# An antibody Fv against RNA polymerase subunit Rpo5

The starting design was an antibody Fv that sat with both chains against DNA-directed RNA polymerase subunit Rpo5 from the DPANN group.

Target sequence: MEVLIKLLEHDLIPKHEILTPEGAEAVLKKYGVTRELMPQIKEKDPAIEEMKAKPGDIIKITRNNPVTGKSYYYRVVIEG

Starting design: VH: QITLKESGPTLVKPTQTLTLTCTVSGFSLTKNIVHWIRQPPGKALEWLGVIYPAGATDYNAAFMSRLTITKDNSKNQVVLTMNNMDPVDTATYYCARGVFKHNYFDYWGQGTLVTVSS VL: DIQMTQSPSSLSASVGDRVTITCKASQDISNWLAWYQQKPGKAPKLLIYDASTRFTGVPDRFSGSGYGTDFTFTISSLQPEDIATYFCQQGYDLTLTFGQGTKLEIK

In silico complex, binder last:
Amino acid sequence: MEVLIKLLEHDLIPKHEILTPEGAEAVLKKYGVTRELMPQIKEKDPAIEEMKAKPGDIIKITRNNPVTGKSYYYRVVIEG
Amino acid sequence: QITLKESGPTLVKPTQTLTLTCTVSGFSLTKNIVHWIRQPPGKALEWLGVIYPAGATDYNAAFMSRLTITKDNSKNQVVLTMNNMDPVDTATYYCARGVFKHNYFDYWGQGTLVTVSS
Amino acid sequence: DIQMTQSPSSLSASVGDRVTITCKASQDISNWLAWYQQKPGKAPKLLIYDASTRFTGVPDRFSGSGYGTDFTFTISSLQPEDIATYFCQQGYDLTLTFGQGTKLEIK
Repeated sequence: MEVLIKLLEHDLIPKHEILTPEGAEAVLKKYGVTRELMPQIKEKDPAIEEMKAKPGDIIKITRNNPVTGKSYYYRVVIEG
Repeated sequence: QITLKESGPTLVKPTQTLTLTCTVSGFSLTKNIVHWIRQPPGKALEWLGVIYPAGATDYNAAFMSRLTITKDNSKNQVVLTMNNMDPVDTATYYCARGVFKHNYFDYWGQGTLVTVSS
Repeated sequence: DIQMTQSPSSLSASVGDRVTITCKASQDISNWLAWYQQKPGKAPKLLIYDASTRFTGVPDRFSGSGYGTDFTFTISSLQPEDIATYFCQQGYDLTLTFGQGTKLEIK
């Protein structure tokens, strides 16, 4: 039971990835906002800490909804 | 000075499409985000979706198959379209200005009650 | 989705009392929590954002605290005009979600 529960938890954790500079600019243009206005994530957040993201990077978060498919969410890395 | 006001039909029959218009004043849709939220009678608020300054949208997955948010920046209007209405969709519908950084709603419209019945 | 659970569901207190309402998130949401007041038949009004920051014009008897999963909203000295439903909302992740509300009455 514990192993299955841990596997389900890993499957439910959304994928996080650091965008390239070009990808980041495309996201800012898509929303029409600056980095300061974007939703935030701290650089030491467990979801991204091992990725060594730096303040100012934009993280793409991918979710899989079994009914509606994939969706994407974006956060800007801040100190902390 | 910042205001939002919802307008549209108050009675809709099952299967029909709901169209609501949010008219805003005191801020620009080219620089601000607007959300739609609803509240079924006696129940918790439900977030429906958001439209961003450049026109991109995000939707609550439970509604995204039948929900569309559009806007006209020059008319200060944000439009909610929701297909295939059902009696369970009876609610007060609000538009609200969002603060994107931490996703809270600083100004709300007064809301409009939409009843879905035969 | 992140579930927001409020406690208590309803509360009765006297004018001048200290009132405390709690909100618990099903996962860590940092300080991305807002508190709203909704009077009967009216739209919600923002009171607190970022867990502890009062919105413009909000009386200083309203306060909030917390970080991570456990949040507290306090009215330091209840006034007659504070009769309302109070609810929390997380802004950390889409879908944005709300607590079920706490109905506050004056006895």

Heavy-chain CDR-H2 covered target K30 to V33, while CDR-H3 laid F100 across target Y31, V33, M38 and P39. Light-chain CDR-L3 faced a more polar patch formed by target D45, R63, Y73 and R75. Numbering runs sequentially along each chain.

The structures and binding effects here, however plausible, were computed and not measured. Each trial edited the best design so far, called the reference.

## Trial 1: heavy-chain Y52→E and light-chain Y92→E

This form was predicted to grip the target far less tightly and was dropped. Heavy-chain Y52 had rested against target Y31, and light-chain Y92 had hydrogen-bonded to target D45 and R75. No reliable pose emerged. Losing both rings and bringing an acid near target D45 were plausible causes.

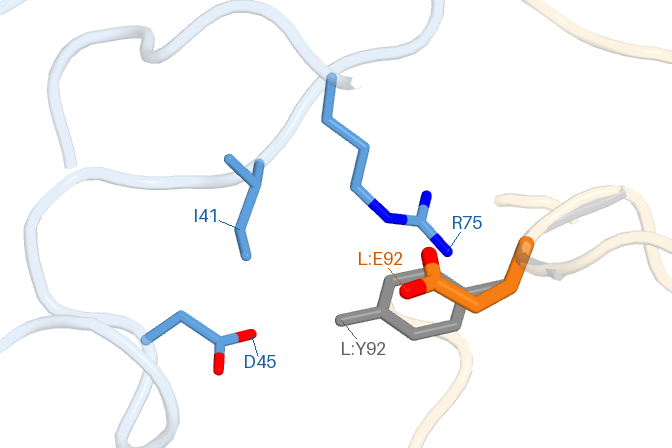
Light-chain Y92→E overlaid on the reference pose, with the old side chain gray, the new one orange, and target I41, D45 and R75 blue. Only one of the repeated predictions is pictured each time, with dashes for its possible hydrogen bonds; the description keeps to bonds found in a majority of the models.

## Trial 2: heavy-chain Y52→I and light-chain Y92→Q

These edits seemed to diminish predicted affinity greatly and were discarded. The variant could not be placed with confidence. Since both replacements were neutral, added charge was not needed for a large loss, suggesting that at least one of the tyrosines mattered for its shape or bonding.

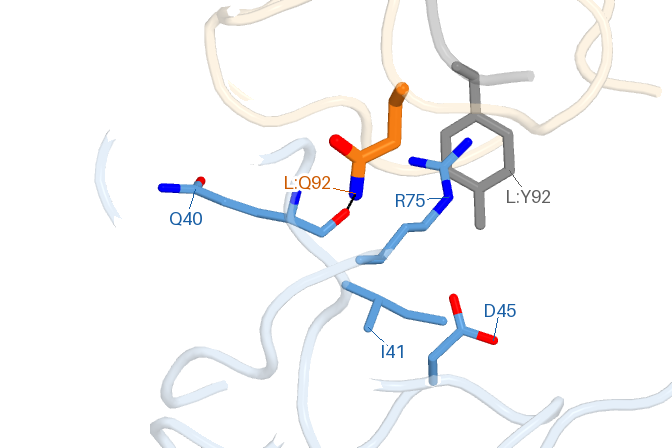
Light-chain Y92→Q beside target Q40, I41, D45 and R75.

## Trial 3: heavy-chain A54→D and H102→Y

The model indicated severely impaired binding, so the reference stood. Heavy-chain A54 had lain against target Y31, joined by a backbone hydrogen bond, and heavy-chain H102 had hydrogen-bonded to target Q40. The larger replacements may have crowded these sites, but the new pose was too uncertain to tell.

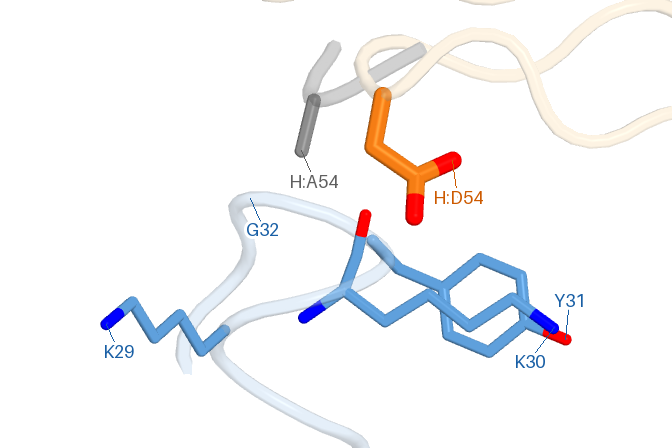
Heavy-chain A54→D beside target K29, K30, Y31 and G32.

## Trial 4: heavy-chain F100→V and K101→E

Under these edits, computed affinity went down sharply, and neither was kept. Heavy-chain F100 had covered the hydrophobic patch, while heavy-chain K101 had touched target Q40 and bonded backbone to backbone with target L37. No dependable pose was found. Valine may have been too short, or glutamate unwelcome near target E36.

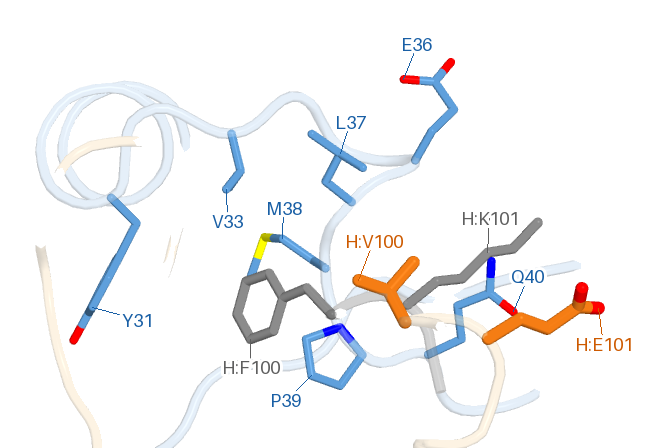
Heavy-chain F100→V and K101→E with target Y31, V33 and E36 to Q40.

## Trial 5: heavy-chain Y52→F

The variant was expected to keep about the affinity of the reference, which stayed in place. Phenylalanine met target Y31 as tyrosine had, so the hydroxyl appeared dispensable. Elsewhere, light-chain D93 lost its salt bridge to target R75 at no evident net cost.

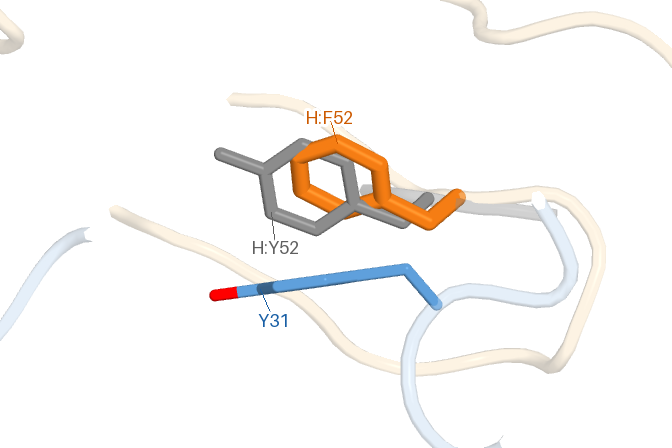
Heavy-chain Y52→F beside target Y31.

## Trial 6: heavy-chain K101→L

Swapped into the reference, this edit impaired predicted binding and was set aside. Leucine could in principle have kept the backbone bond to target L37, yet the variant had no trustworthy pose. The lysine side chain, which had lain against target Q40, probably contributed through its charge or flexible reach.

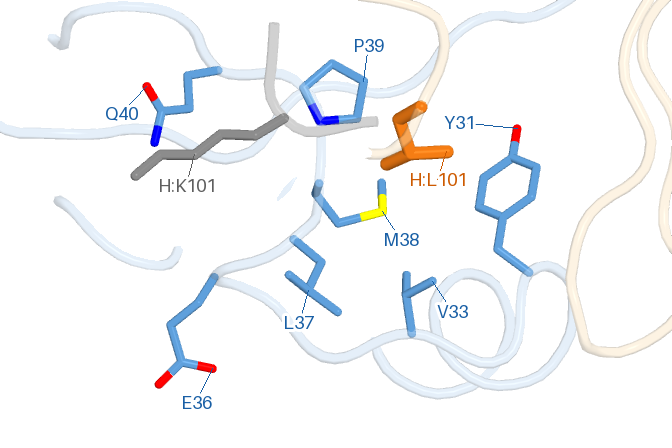
Heavy-chain K101→L overlaid on the reference pose, near target E36 to Q40.

## Trial 7: heavy-chain F100→Y and light-chain D93→K

This form was modelled as holding the target far less tightly and went no further. It added a hydroxyl at the hydrophobic patch and reversed a charge that had paired with target R63 and R75. Repulsion from those arginines was plausible, but the pose was unresolved and neither edit was isolated.

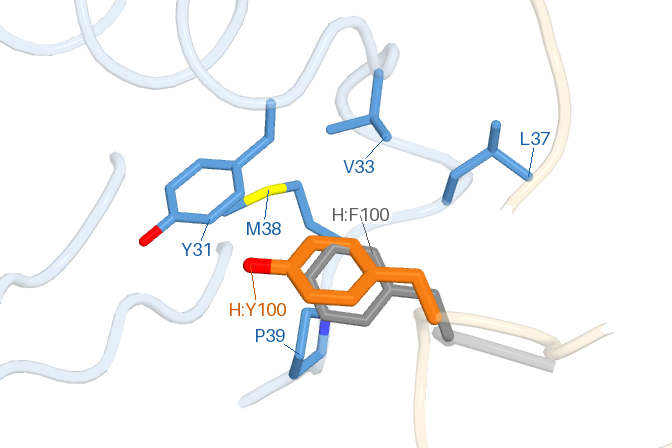
Heavy-chain F100→Y among target Y31, V33, L37, M38 and P39.

## Trial 8: heavy-chain N103→R

This edit enhanced predicted affinity and entered the reference. Asparagine had hydrogen-bonded to target Y73, whereas arginine lay against target P39, whose nonpolar ring may have suited its long aliphatic stem.

Heavy-chain M64 left target T68, and heavy-chain H102 lost its bond to target Q40. Light-chain D93 gained packing against target R63 but lost its salt bridge to target R75. These mixed changes did not fully explain the gain.

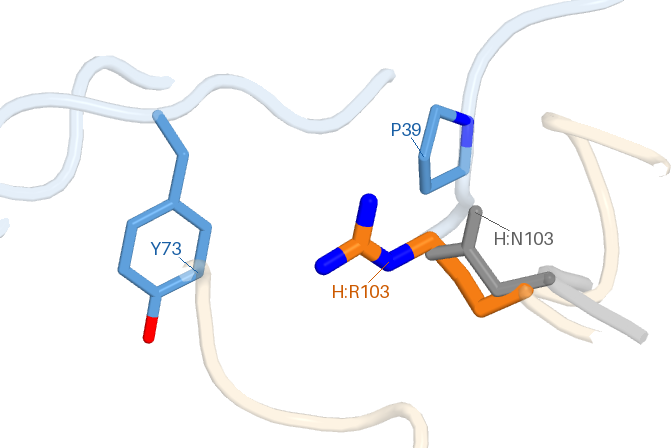
Heavy-chain N103→R with target P39 and Y73.

## Trial 9: heavy-chain K101→Y

The model returned greatly impaired binding, and lysine was retained. The reference had a backbone bond from this position to target L37, but the variant could not be reliably positioned. With leucine also unfavorable, the site appeared to prefer a slender, positive side chain to a bulky, neutral one.

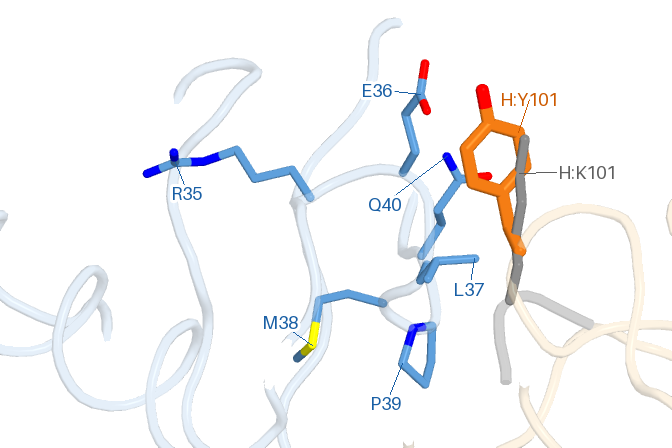
Heavy-chain K101→Y beside target R35 to Q40.

## Trial 10: light-chain L94→Y

Under this edit, predicted affinity held roughly steady, and the reference kept leucine. Tyrosine preserved the contact with target Y73 and also reached target S71. There seemed to be room for a ring, but little reward for it.

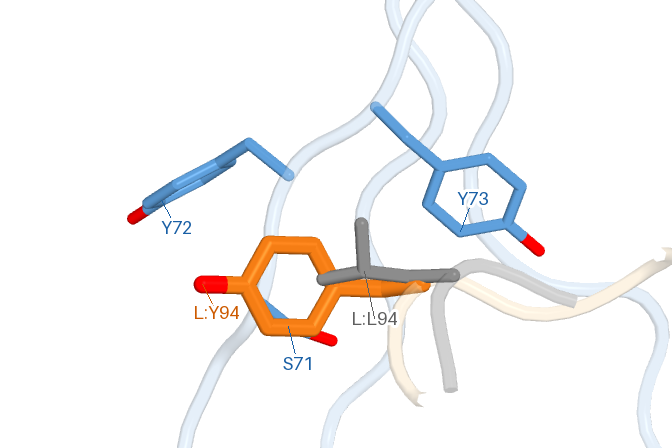
Light-chain L94→Y beside target S71, Y72 and Y73.

## Trial 11: heavy-chain Y104→I and light-chain W32→D

The variant was predicted to gain affinity, and both edits were carried forward. Light-chain W32 had leaned on target P39, Q40 and R75, whereas aspartate formed a salt bridge with that arginine. Target R75 also gained a hydrogen bond to the backbone of light-chain G91, lost its packing with light-chain Y92, and lay near the like charge of heavy-chain R103.

An acid plausibly suited this positive neighborhood. Heavy-chain position 104 made no consistent target contact before or after, although an indirect contribution remained possible.

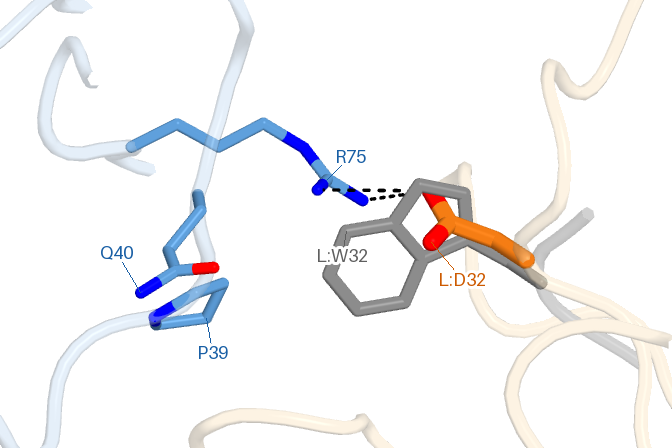
Light-chain W32→D with target P39, Q40 and R75.

## Trial 12: heavy-chain A56→Y

Placed in the reference, this edit left modelled binding about the same and was not adopted. Tyrosine touched target K30 and Y31 just as alanine had, so its extra bulk found no new partner.

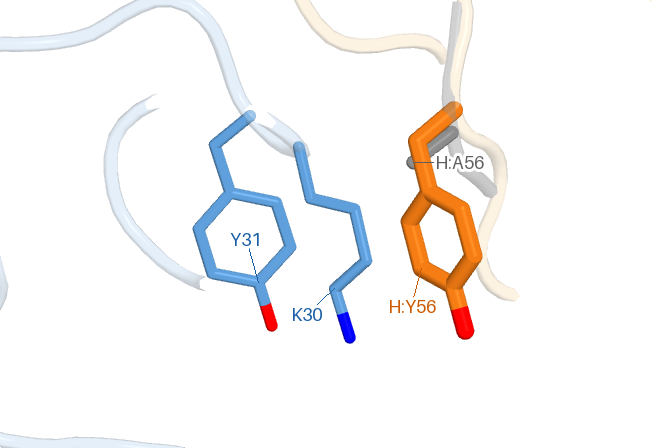
Heavy-chain A56→Y beside target K30 and Y31.

## Trial 13: heavy-chain A54→G and light-chain D32→W

This form was predicted to grip less tightly and was dropped. Glycine kept the backbone bond to target Y31 but lost alanine's packing there. Tryptophan traded the salt bridge for contact with target P39 and R75, and the neighboring contact changes of trial 11 were reversed. The result fitted a useful role for light-chain D32, though the missing methyl group could also have mattered.

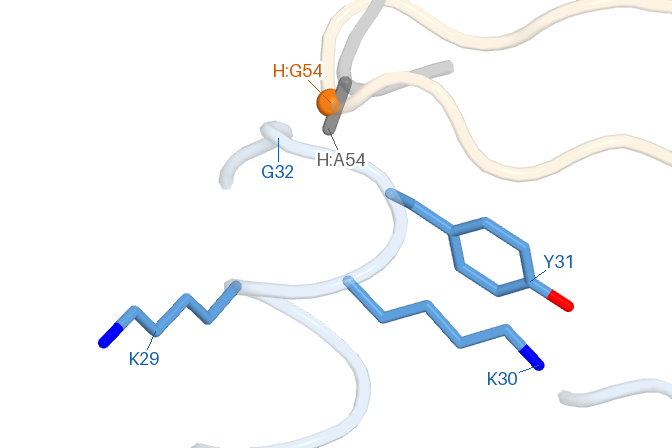
Heavy-chain A54→G beside target K29, K30, Y31 and G32.

## Trial 14: heavy-chain P53→M and F100→Y

These edits appeared to diminish computed affinity, and neither was retained. Methionine kept proline's contacts with target G32 and V33 and added a backbone hydrogen bond to target Y31. Heavy-chain K101 also gained contact with target M38. Tyrosine stayed on target V33, M38 and P39 but lost target Y31. That loss, or the loss of proline's rigidity, may have outweighed the additions.

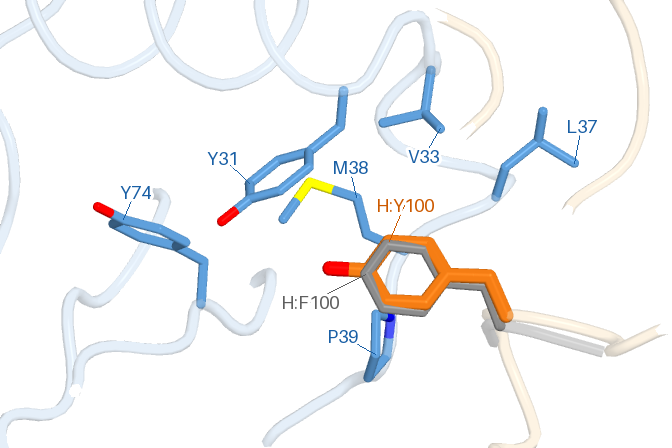
Heavy-chain F100→Y among target Y31, V33, M38, P39 and Y74.

## Trial 15: light-chain S30→R and D93→Y

The model indicated improved binding, and both edits joined the reference. Serine had made no lasting target contact, whereas arginine reached target D45 in a salt bridge. Tyrosine gave up aspartate's salt bridge to target R63 and hydrogen bond to target Y73, but packed against both residues.

Light-chain Q27 also gained a hydrogen bond to target R63, and light-chain Y92 settled back against target R75. The new charge pair, the aromatic packing or both could have produced the gain.

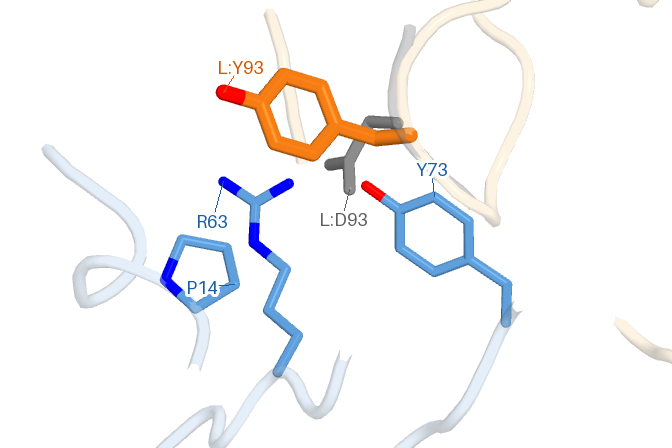
Light-chain D93→Y with target P14, R63 and Y73.

## The final design

The best design came from trial 15 and was predicted to bind far better than the start. It carried heavy-chain N103→R and Y104→I with light-chain S30→R, W32→D and D93→Y.

Final design: VH: QITLKESGPTLVKPTQTLTLTCTVSGFSLTKNIVHWIRQPPGKALEWLGVIYPAGATDYNAAFMSRLTITKDNSKNQVVLTMNNMDPVDTATYYCARGVFKHRIFDYWGQGTLVTVSS VL: DIQMTQSPSSLSASVGDRVTITCKASQDIRNDLAWYQQKPGKAPKLLIYDASTRFTGVPDRFSGSGYGTDFTFTISSLQPEDIATYFCQQGYYLTLTFGQGTKLEIK

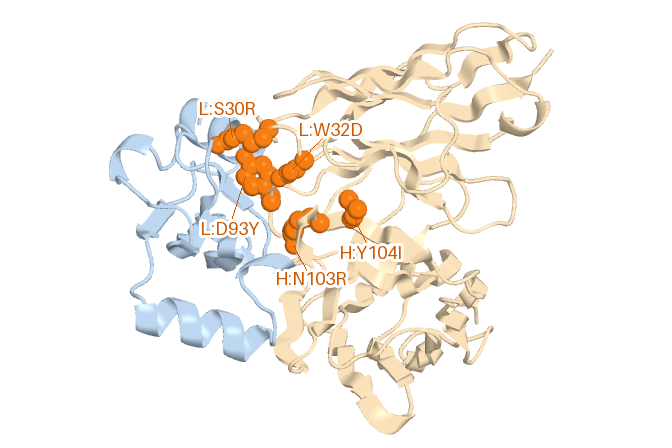
The final complex, with the target pale blue, the binder pale orange and side chains that differ from the start as orange spheres.

## What this target wanted from a binder

On the hydrophobic patch around target Y31 and P39, the predictions favored heavy-chain F100, flexible positive side chains at heavy-chain 101 and 103, and an aromatic ring at heavy-chain 52, followed by P53 and A54.

On the polar patch, they favored complementary charges, with light-chain R30 facing target D45 and light-chain D32 facing target R75. Light-chain Y92 and Y93 supplied aromatic packing across target R63, Y73 and R75. These light-chain preferences, like those at heavy-chain 53, 54 and 100, rested on paired edits.

The clearest thing to avoid was a bulky, neutral replacement for heavy-chain K101. Predictions also disfavored pairs that altered heavy-chain F100 or A54, removed the rings of both heavy-chain Y52 and light-chain Y92, or put lysine at light-chain 93. Tyrosine at heavy-chain 56 or light-chain 94 was tolerated but brought no predicted gain.